Researcher: A glutamate stands out among the prolines and leucines of this site on the bacterial small ribosomal subunit protein uS19.

The target is: MARSLKKPPFVGRDVYRKLKSVLDRDSSTTGRNGFDTKSRATTILPEMIGLTIGIHNGMSFVQVFITEEMVGDKLGMYAPTRKFVKHAGDRKS

The starting nanobody, numbered sequentially like the target, is: QVQLQESGGGLVQAGGSLRLSCAVSGSSFDALDVGWYRQAPGKQREFVASIFLGGIIFYRDSVKGRFTISRDNAKNTVYLQMNSLKPEDTAVYYCNAWVDPLVTGRKNKLYWGQGTQVTVSS

Folding the sequences together gives this model.
């Protein structure tokens, strides 16, 4: 399905706010260069390159370093959701 | 082919002003996002300001209130008005443009200019 539209990419509100906060900081190394989010549908923006973003996969925040080739993809693409395997993630012990 | 051309750099006294331009050319492409970055000698490149096609704007905190980014869609040009310049603003300023691959038909999504030198003397 081809929807060739020139429209703004989707950015979740929490991502927008957290990204703005990271971009507002000086380039010093004293702060975390990234943030966590549950907004898996957010589009990766050029301003995110070089950040490490924690993307929720239903269980935990997968830490993903953002590179240039990732721009335009959805964040969730890089933190796949999977059903628990009965052995690894859902074992009663 | 999409090309970016920065202009407007130069030498200015502290407290002075410069206006940088980033012109996107090469066809009738619209940039989804145009950003300004800078790199001083011995430092990593850092974000300065960006503006999206829809008018959403980001600023680095240290330039907020002194720098203003604006966009002229008819000329496909983005401007960075830099006021109250400080010696720490000295750097090579680069623009980039995010162009939708569906519009370009190419693999490359981001285009970078060659940079323009800004030098602020004390």
């Amino acid at each position: 399905m081809a929807r060739s539209l020139k429209k703004p990419p989707f950015v979740g509100r929490d991502v927008y706010r957290k990204l703005k906060s990271v971009l507002d900081r000086d380039s010093s190394t004293t702060g975390r260069n990234g943030f966590d989010t549950k907004s898996r549908a957010t589009t990766i923006l050029p301003e995110m390159i070089g950040l490490t973003i924690g993307i929720h996969n239903g269980m935990s925040f997968v830490q993903v370093f953002i590179t240039e080739e990732m721009v335009g993809d959805k964040l969730g693409m890089y933190a796949p959701t999977r059903k628990f395997v009965k052995h690894a993630g859902d074992r009663k012990s | 082919q999409v090309q970016l051309q920065e202009s407007g750099g130069g030498l200015v006294q502290a407290g002075g002003s410069l206006r940088l331009s980033c012109a996107v050319s090469g066809s009738s492409f619209d940039a989804l996002d145009v950003g300004w970055y800078r790199q001083a000698p011995g430092k990593q490149r850092e974000f300065v300001a960006s503006i999206f096609l829809g008018g959403i704007i980001f600023y680095r905190d240290s330039v907020k209130g002194r720098f203003t980014i604006s966009r002229d869609n008819a000329k496909n040009t983005v401007y960075l008005q830099m006021n109250s310049l400080k010696p720490e603003d000295t750097a090579v300023y680069y623009c980039n443009a995010w162009v939708d691959p569906l519009v370009t038909g190419r693999k490359n999504k981001l285009y970078w200019g060659q940079g323009t030198q800004v030098t602020v003397s004390s």

How do they meet?

Modeller: That glutamate, target E47, hydrogen-bonds to binder S50. Binder F52, F58, W98 and L110 cover the largely nonpolar surface around it. Nothing here is measured: structures and binding effects alike are computed predictions.

Researcher: Take the binder mutations L32->F + L110->S. L32 has no lasting contact, while L110, in CDR3, rests on target P46 and E68.

Modeller: Predicted affinity falls sharply, and no reliable complex emerges. Serine probably leaves the proline uncovered, though the bulkier F32 could also contribute.

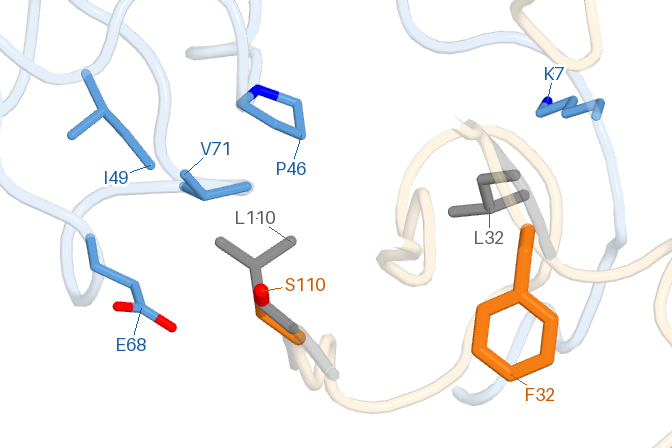
L110->S + L32->F overlaid on the earlier complex near target P46 and E68, with old side chains gray, new ones orange and target residues blue. Dashes in these pictures mark polar contacts in a single prediction; the text goes by what most predictions agree on, which may be fewer bonds.

Researcher: What about D30->H + F58->R? D30 has no regular partner, and F58, in CDR2, lies against target Y16, L19 and K20.

Modeller: Predicted binding is greatly reduced, with the binder's placement uncertain. Arginine would put positive charge on a greasy helix face beside a lysine, a plausible cause, although H30 arrives with it.

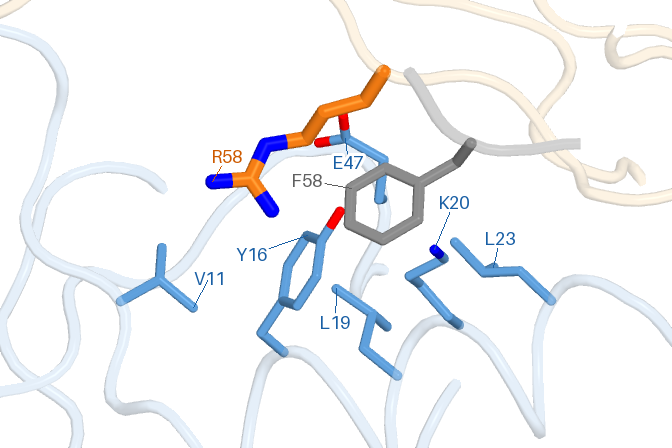
F58->R beside target Y16, L19 and K20.

Researcher: And W98->L + L102->I, both in CDR3? W98 spans target P9, P46, V71 and G72; L102 has no stable contact.

Modeller: Predicted affinity increases, making this the running best. L98 keeps only P46, and I102 grazes target K6. The binder shifts, bringing its L32 onto target P9 and forming salt bridges from its K64 and K107 to target D24 and D73, respectively. These may outweigh the lost packing.

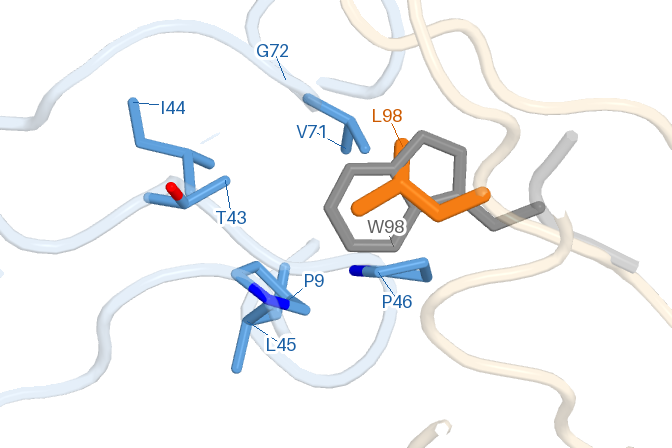
W98->L among target P9, P46, V71 and G72.

Researcher: How does S50->N + L110->F fare? S50, in CDR2, hydrogen-bonds to target E47, and L110 sits on target P46 and E68.

Modeller: The step brings a large fall in predicted affinity and no dependable structure. Both replacements are bigger, so either might crowd a close fit.

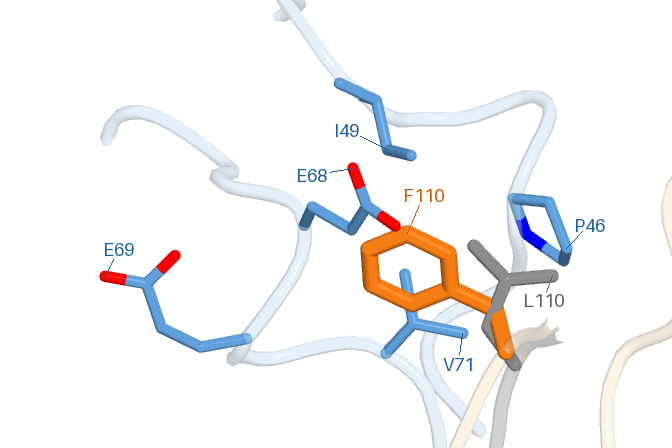
L110->F overlaid on the earlier complex near target P46 and E68.

Researcher: Consider F52->G + I57->R in CDR2. F52 covers target P9 and L45, while I57 just brushes target Y16.

Modeller: Predicted affinity decreases steeply, and the arrangement becomes unclear. Glycine has no side chain to shield that hydrophobic patch, which may matter more than the added charge.

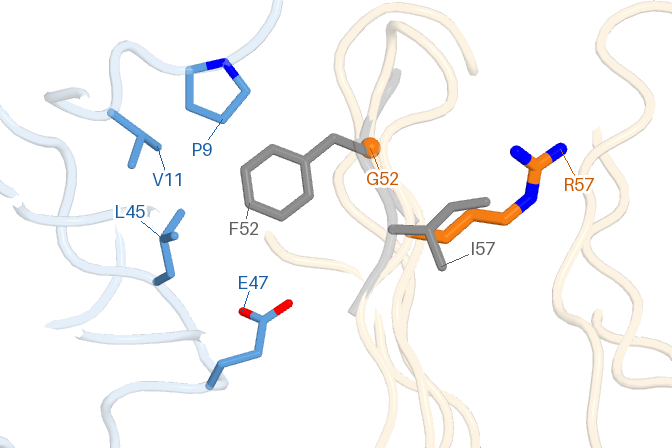
F52->G + I57->R overlaid on the earlier complex near target P9, V11 and L45.

Researcher: Suppose we take F52->L + L98->W. F52 lies on target P9 and L45, and L98 on target P46.

Modeller: Predicted binding is improved, and both mutations join the running best, which retains I102. L52 holds L45, while W98 spreads across target P9, T43, P46, V71 and G72. Binder I56 gains target V11, and binder N108 hydrogen-bonds to the V71 backbone. The broader packing seems to offset losses that include binder K64's salt bridge. Tryptophan may fit better alongside the smaller L52.

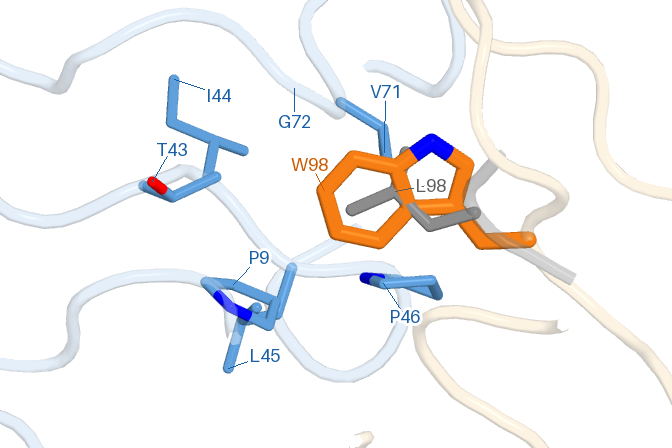
L98->W among target P9, T43, P46, V71 and G72.

Researcher: What happens with L52->G + I56->S? L52 touches target L45, and I56, also in CDR2, contacts target V11 and Y16.

Modeller: Predicted affinity drops a long way. The binder moves, with S56 hydrogen-bonding to target D36 and Q63, and binder R60 loses a salt bridge to target D26. Removing the hydrophobic side chains probably unseats the loop.

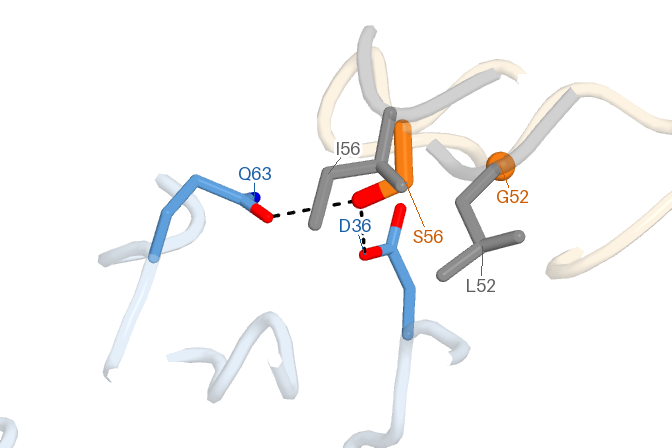
I56->S + L52->G near target D36 and Q63, with the old binder overlaid on the new placement.

Researcher: And D30->E + N108->R? D30, in CDR1, skims target K6; N108, in CDR3, rests on target V71 and bonds to its backbone.

Modeller: Predicted binding is essentially unchanged, so the running best stays. The longer E30 packs against K6 and binder L52 reaches target P9, but R108 gives up the hydrogen bond and only grazes target G72. Gains and losses may cancel.

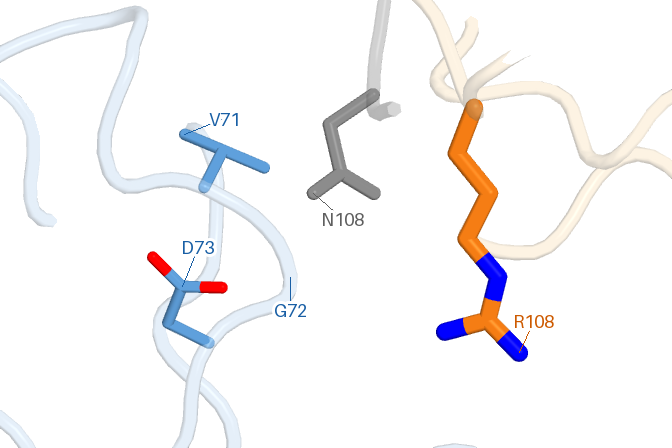
N108->R near target V71, G72 and D73.

Researcher: Take D33->N + L53->T. D33, in CDR1, touches target P46 close to the like-charged E47. L53, in CDR2, lightly meets target K6, P8 and P9.

Modeller: There is a large decrease in predicted affinity. N33 moves onto P9, T53 bonds to the target K7 backbone, and binder I56 loses target V11. Removing the repulsion does not compensate, perhaps because the CDR2 packing is disturbed.

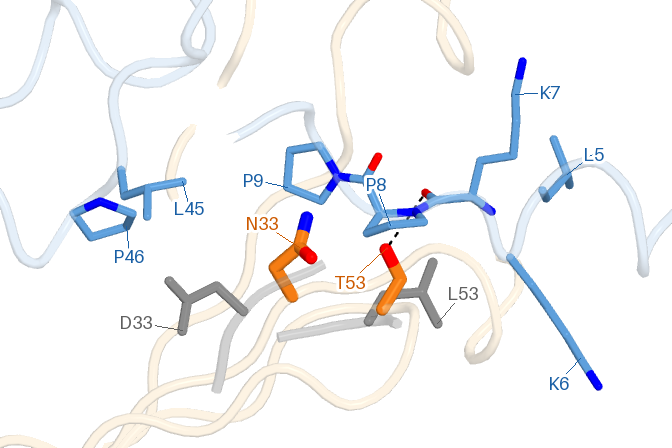
L53->T + D33->N near target K7, P9 and P46.

Researcher: What of L53->I + I102->F? L53 skirts target K6, P8 and P9, and I102 has no consistent partner.

Modeller: Predicted binding is much reduced. I53 packs against K6 and P8, and F102 against target M1, A2 and R3, but binder D33 and I56 lose target P46 and V11, respectively. Contacts with a probably flexible terminus may be a poor exchange.

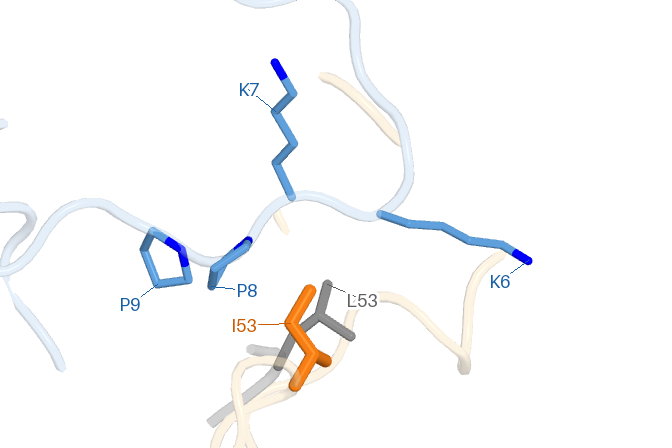
L53->I beside target K6, P8 and P9.

Researcher: How about G54->D + W98->F? G54, in CDR2, grazes target P8, and W98 covers target P9, T43, P46, V71 and G72.

Modeller: Predicted affinity falls heavily. The binder shifts, and neither new residue keeps a lasting contact. Since leucine serves earlier at 98, smaller size alone is a weak explanation; losing glycine's backbone freedom may matter too.

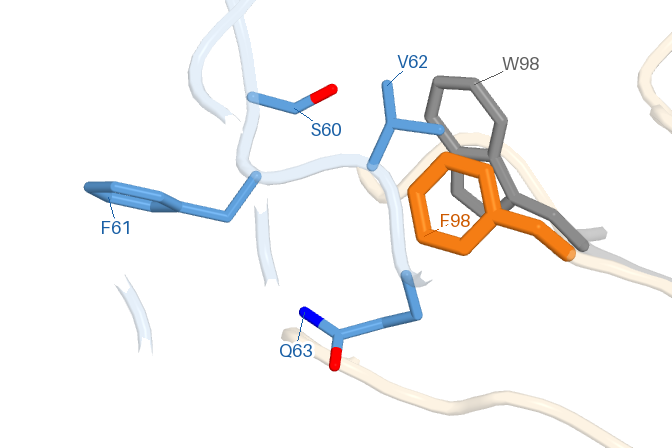
W98->F near target F61, V62 and Q63, with the old binder overlaid on the new placement.

Researcher: Consider I56->V + L110->N. I56 rests on target V11 and Y16, and L110 on target P46 and E68.

Modeller: Predicted affinity decreases greatly, without a trustworthy complex. Valine shortens the reach at 56, and asparagine, though near leucine in size, is polar and probably suits the proline poorly.

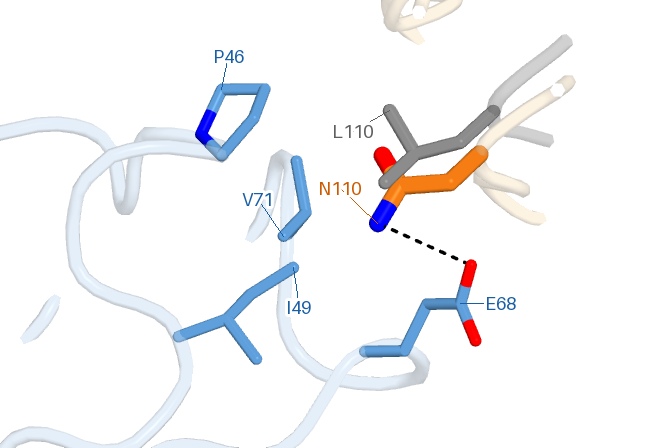
L110->N overlaid on the earlier complex near target P46 and E68.

Researcher: And V103->T + N108->Q in CDR3? V103 has no regular contact, while N108 packs against target V71 and bonds to its backbone.

Modeller: Predicted affinity rises, and the running best takes both mutations. T103 brushes target S4, and Q108 has no lasting partner. However, binder K109 now hydrogen-bonds to the backbone of target E69 and V71, and binder L52 gains target P9. The benefit may be indirect, through a resettled loop.

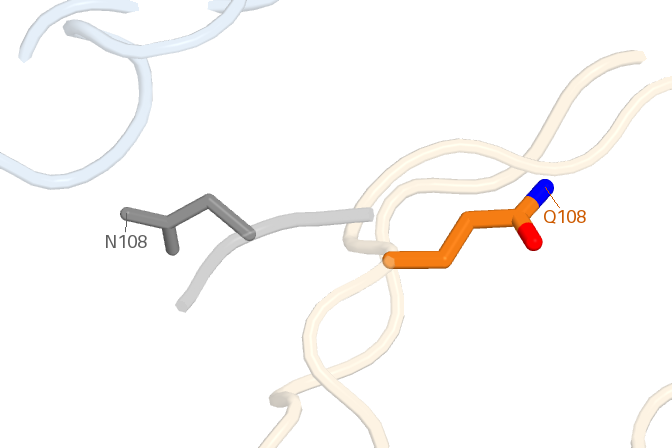
N108->Q with the old binder overlaid on the new placement, and no target residue near enough to draw.

Researcher: What does I56->Y + Y59->W do in CDR2? I56 contacts target V11 and Y16, and Y59 lightly touches target D24.

Modeller: Predicted binding is reduced. Y56 keeps both partners and adds a hydrogen bond to the V11 backbone, while W59 still only skims D24. These contacts do not explain the decline.

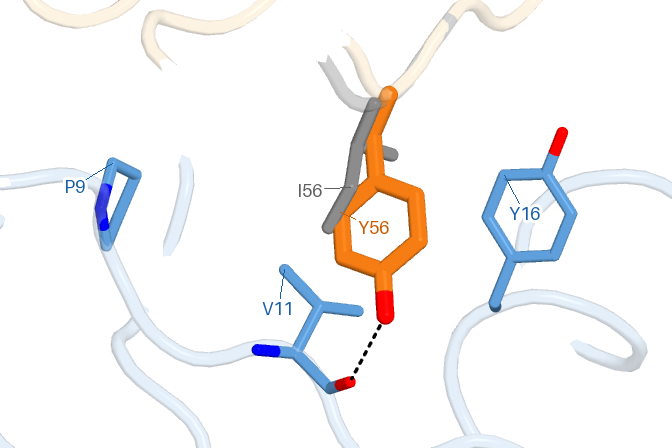
I56->Y beside target P9, V11 and Y16.

Researcher: Take D100->E + L110->H in CDR3. D100 lies against target K6, and L110 against target P46 and E68.

Modeller: Predicted affinity falls steeply, leaving the placement unresolved. E100 keeps the charge but lengthens the side chain, and histidine puts a polar ring where leucine fits. Serine, phenylalanine and asparagine at 110 accompany the same result, suggesting that both shape and hydrophobicity matter, though each comes with another mutation.

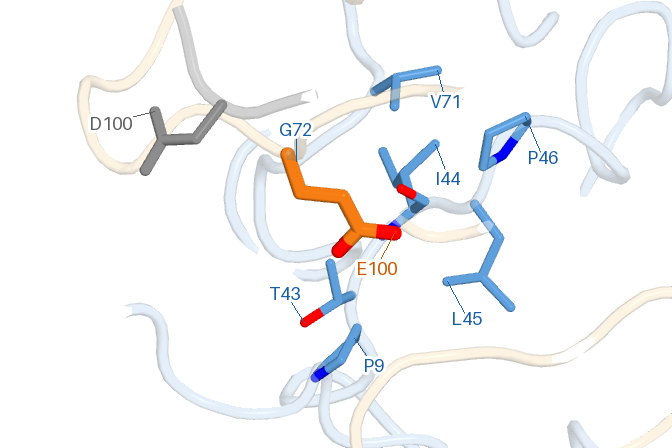
D100->E overlaid on the earlier complex near target P9, T43 and P46.

Researcher: And D30->S + I102->V? D30 now packs against target K6, while I102 grazes target S4.

Modeller: The decrease in predicted affinity is large. S30 has no lasting contact, V102 only brushes K6, and binder L52 loses target P9 and L45, despite gains around target L23 and E47. An acid beside the lysine may help hold this edge in place.

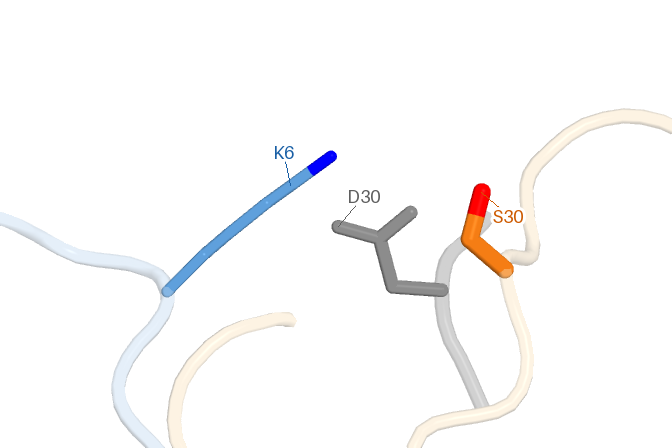
D30->S near target K6.

Researcher: Which design comes out best?

Modeller: The one carrying F52->L + L102->I + V103->T + N108->Q, with a confidently modelled interface and predicted affinity far above the start.

Its sequence is: QVQLQESGGGLVQAGGSLRLSCAVSGSSFDALDVGWYRQAPGKQREFVASILLGGIIFYRDSVKGRFTISRDNAKNTVYLQMNSLKPEDTAVYYCNAWVDPITTGRKQKLYWGQGTQVTVSS

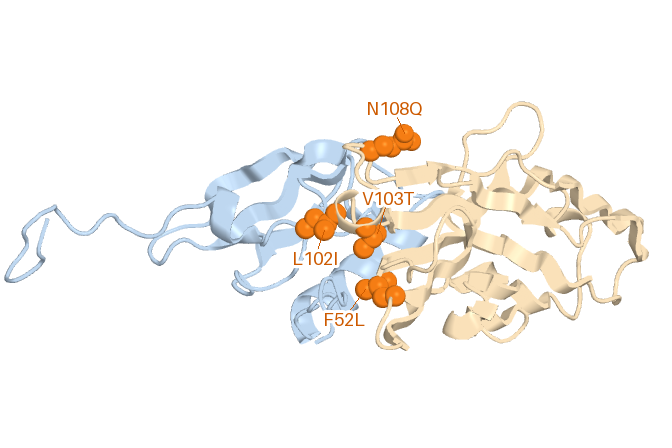
The final complex, with the target pale blue, the binder pale orange and side chains that differ from the start as orange spheres.

Researcher: What does this target want from a binder?

Modeller: The predictions favor broad hydrophobic cover. That means binder L52 on target P9 and L45, binder I56 on target V11 and Y16, and binder F58 along the target helix from Y16 to L23. In CDR3, they favor W98, alongside L52, over target P9, P46 and V71, and leucine at 110 on target P46 and E68.

The favored polar contacts are a small hydroxyl at binder 50 for target E47, acids at binder 30 and 100 near target K6, and binder K109 bonding to the target backbone at E69 and V71.

The predictions argue against glycine at binder 52, arginine at 58, replacing L110, and trading central packing for peripheral contacts or an extra hydrogen bond. Because the mutations come in pairs, each individual preference remains an inference.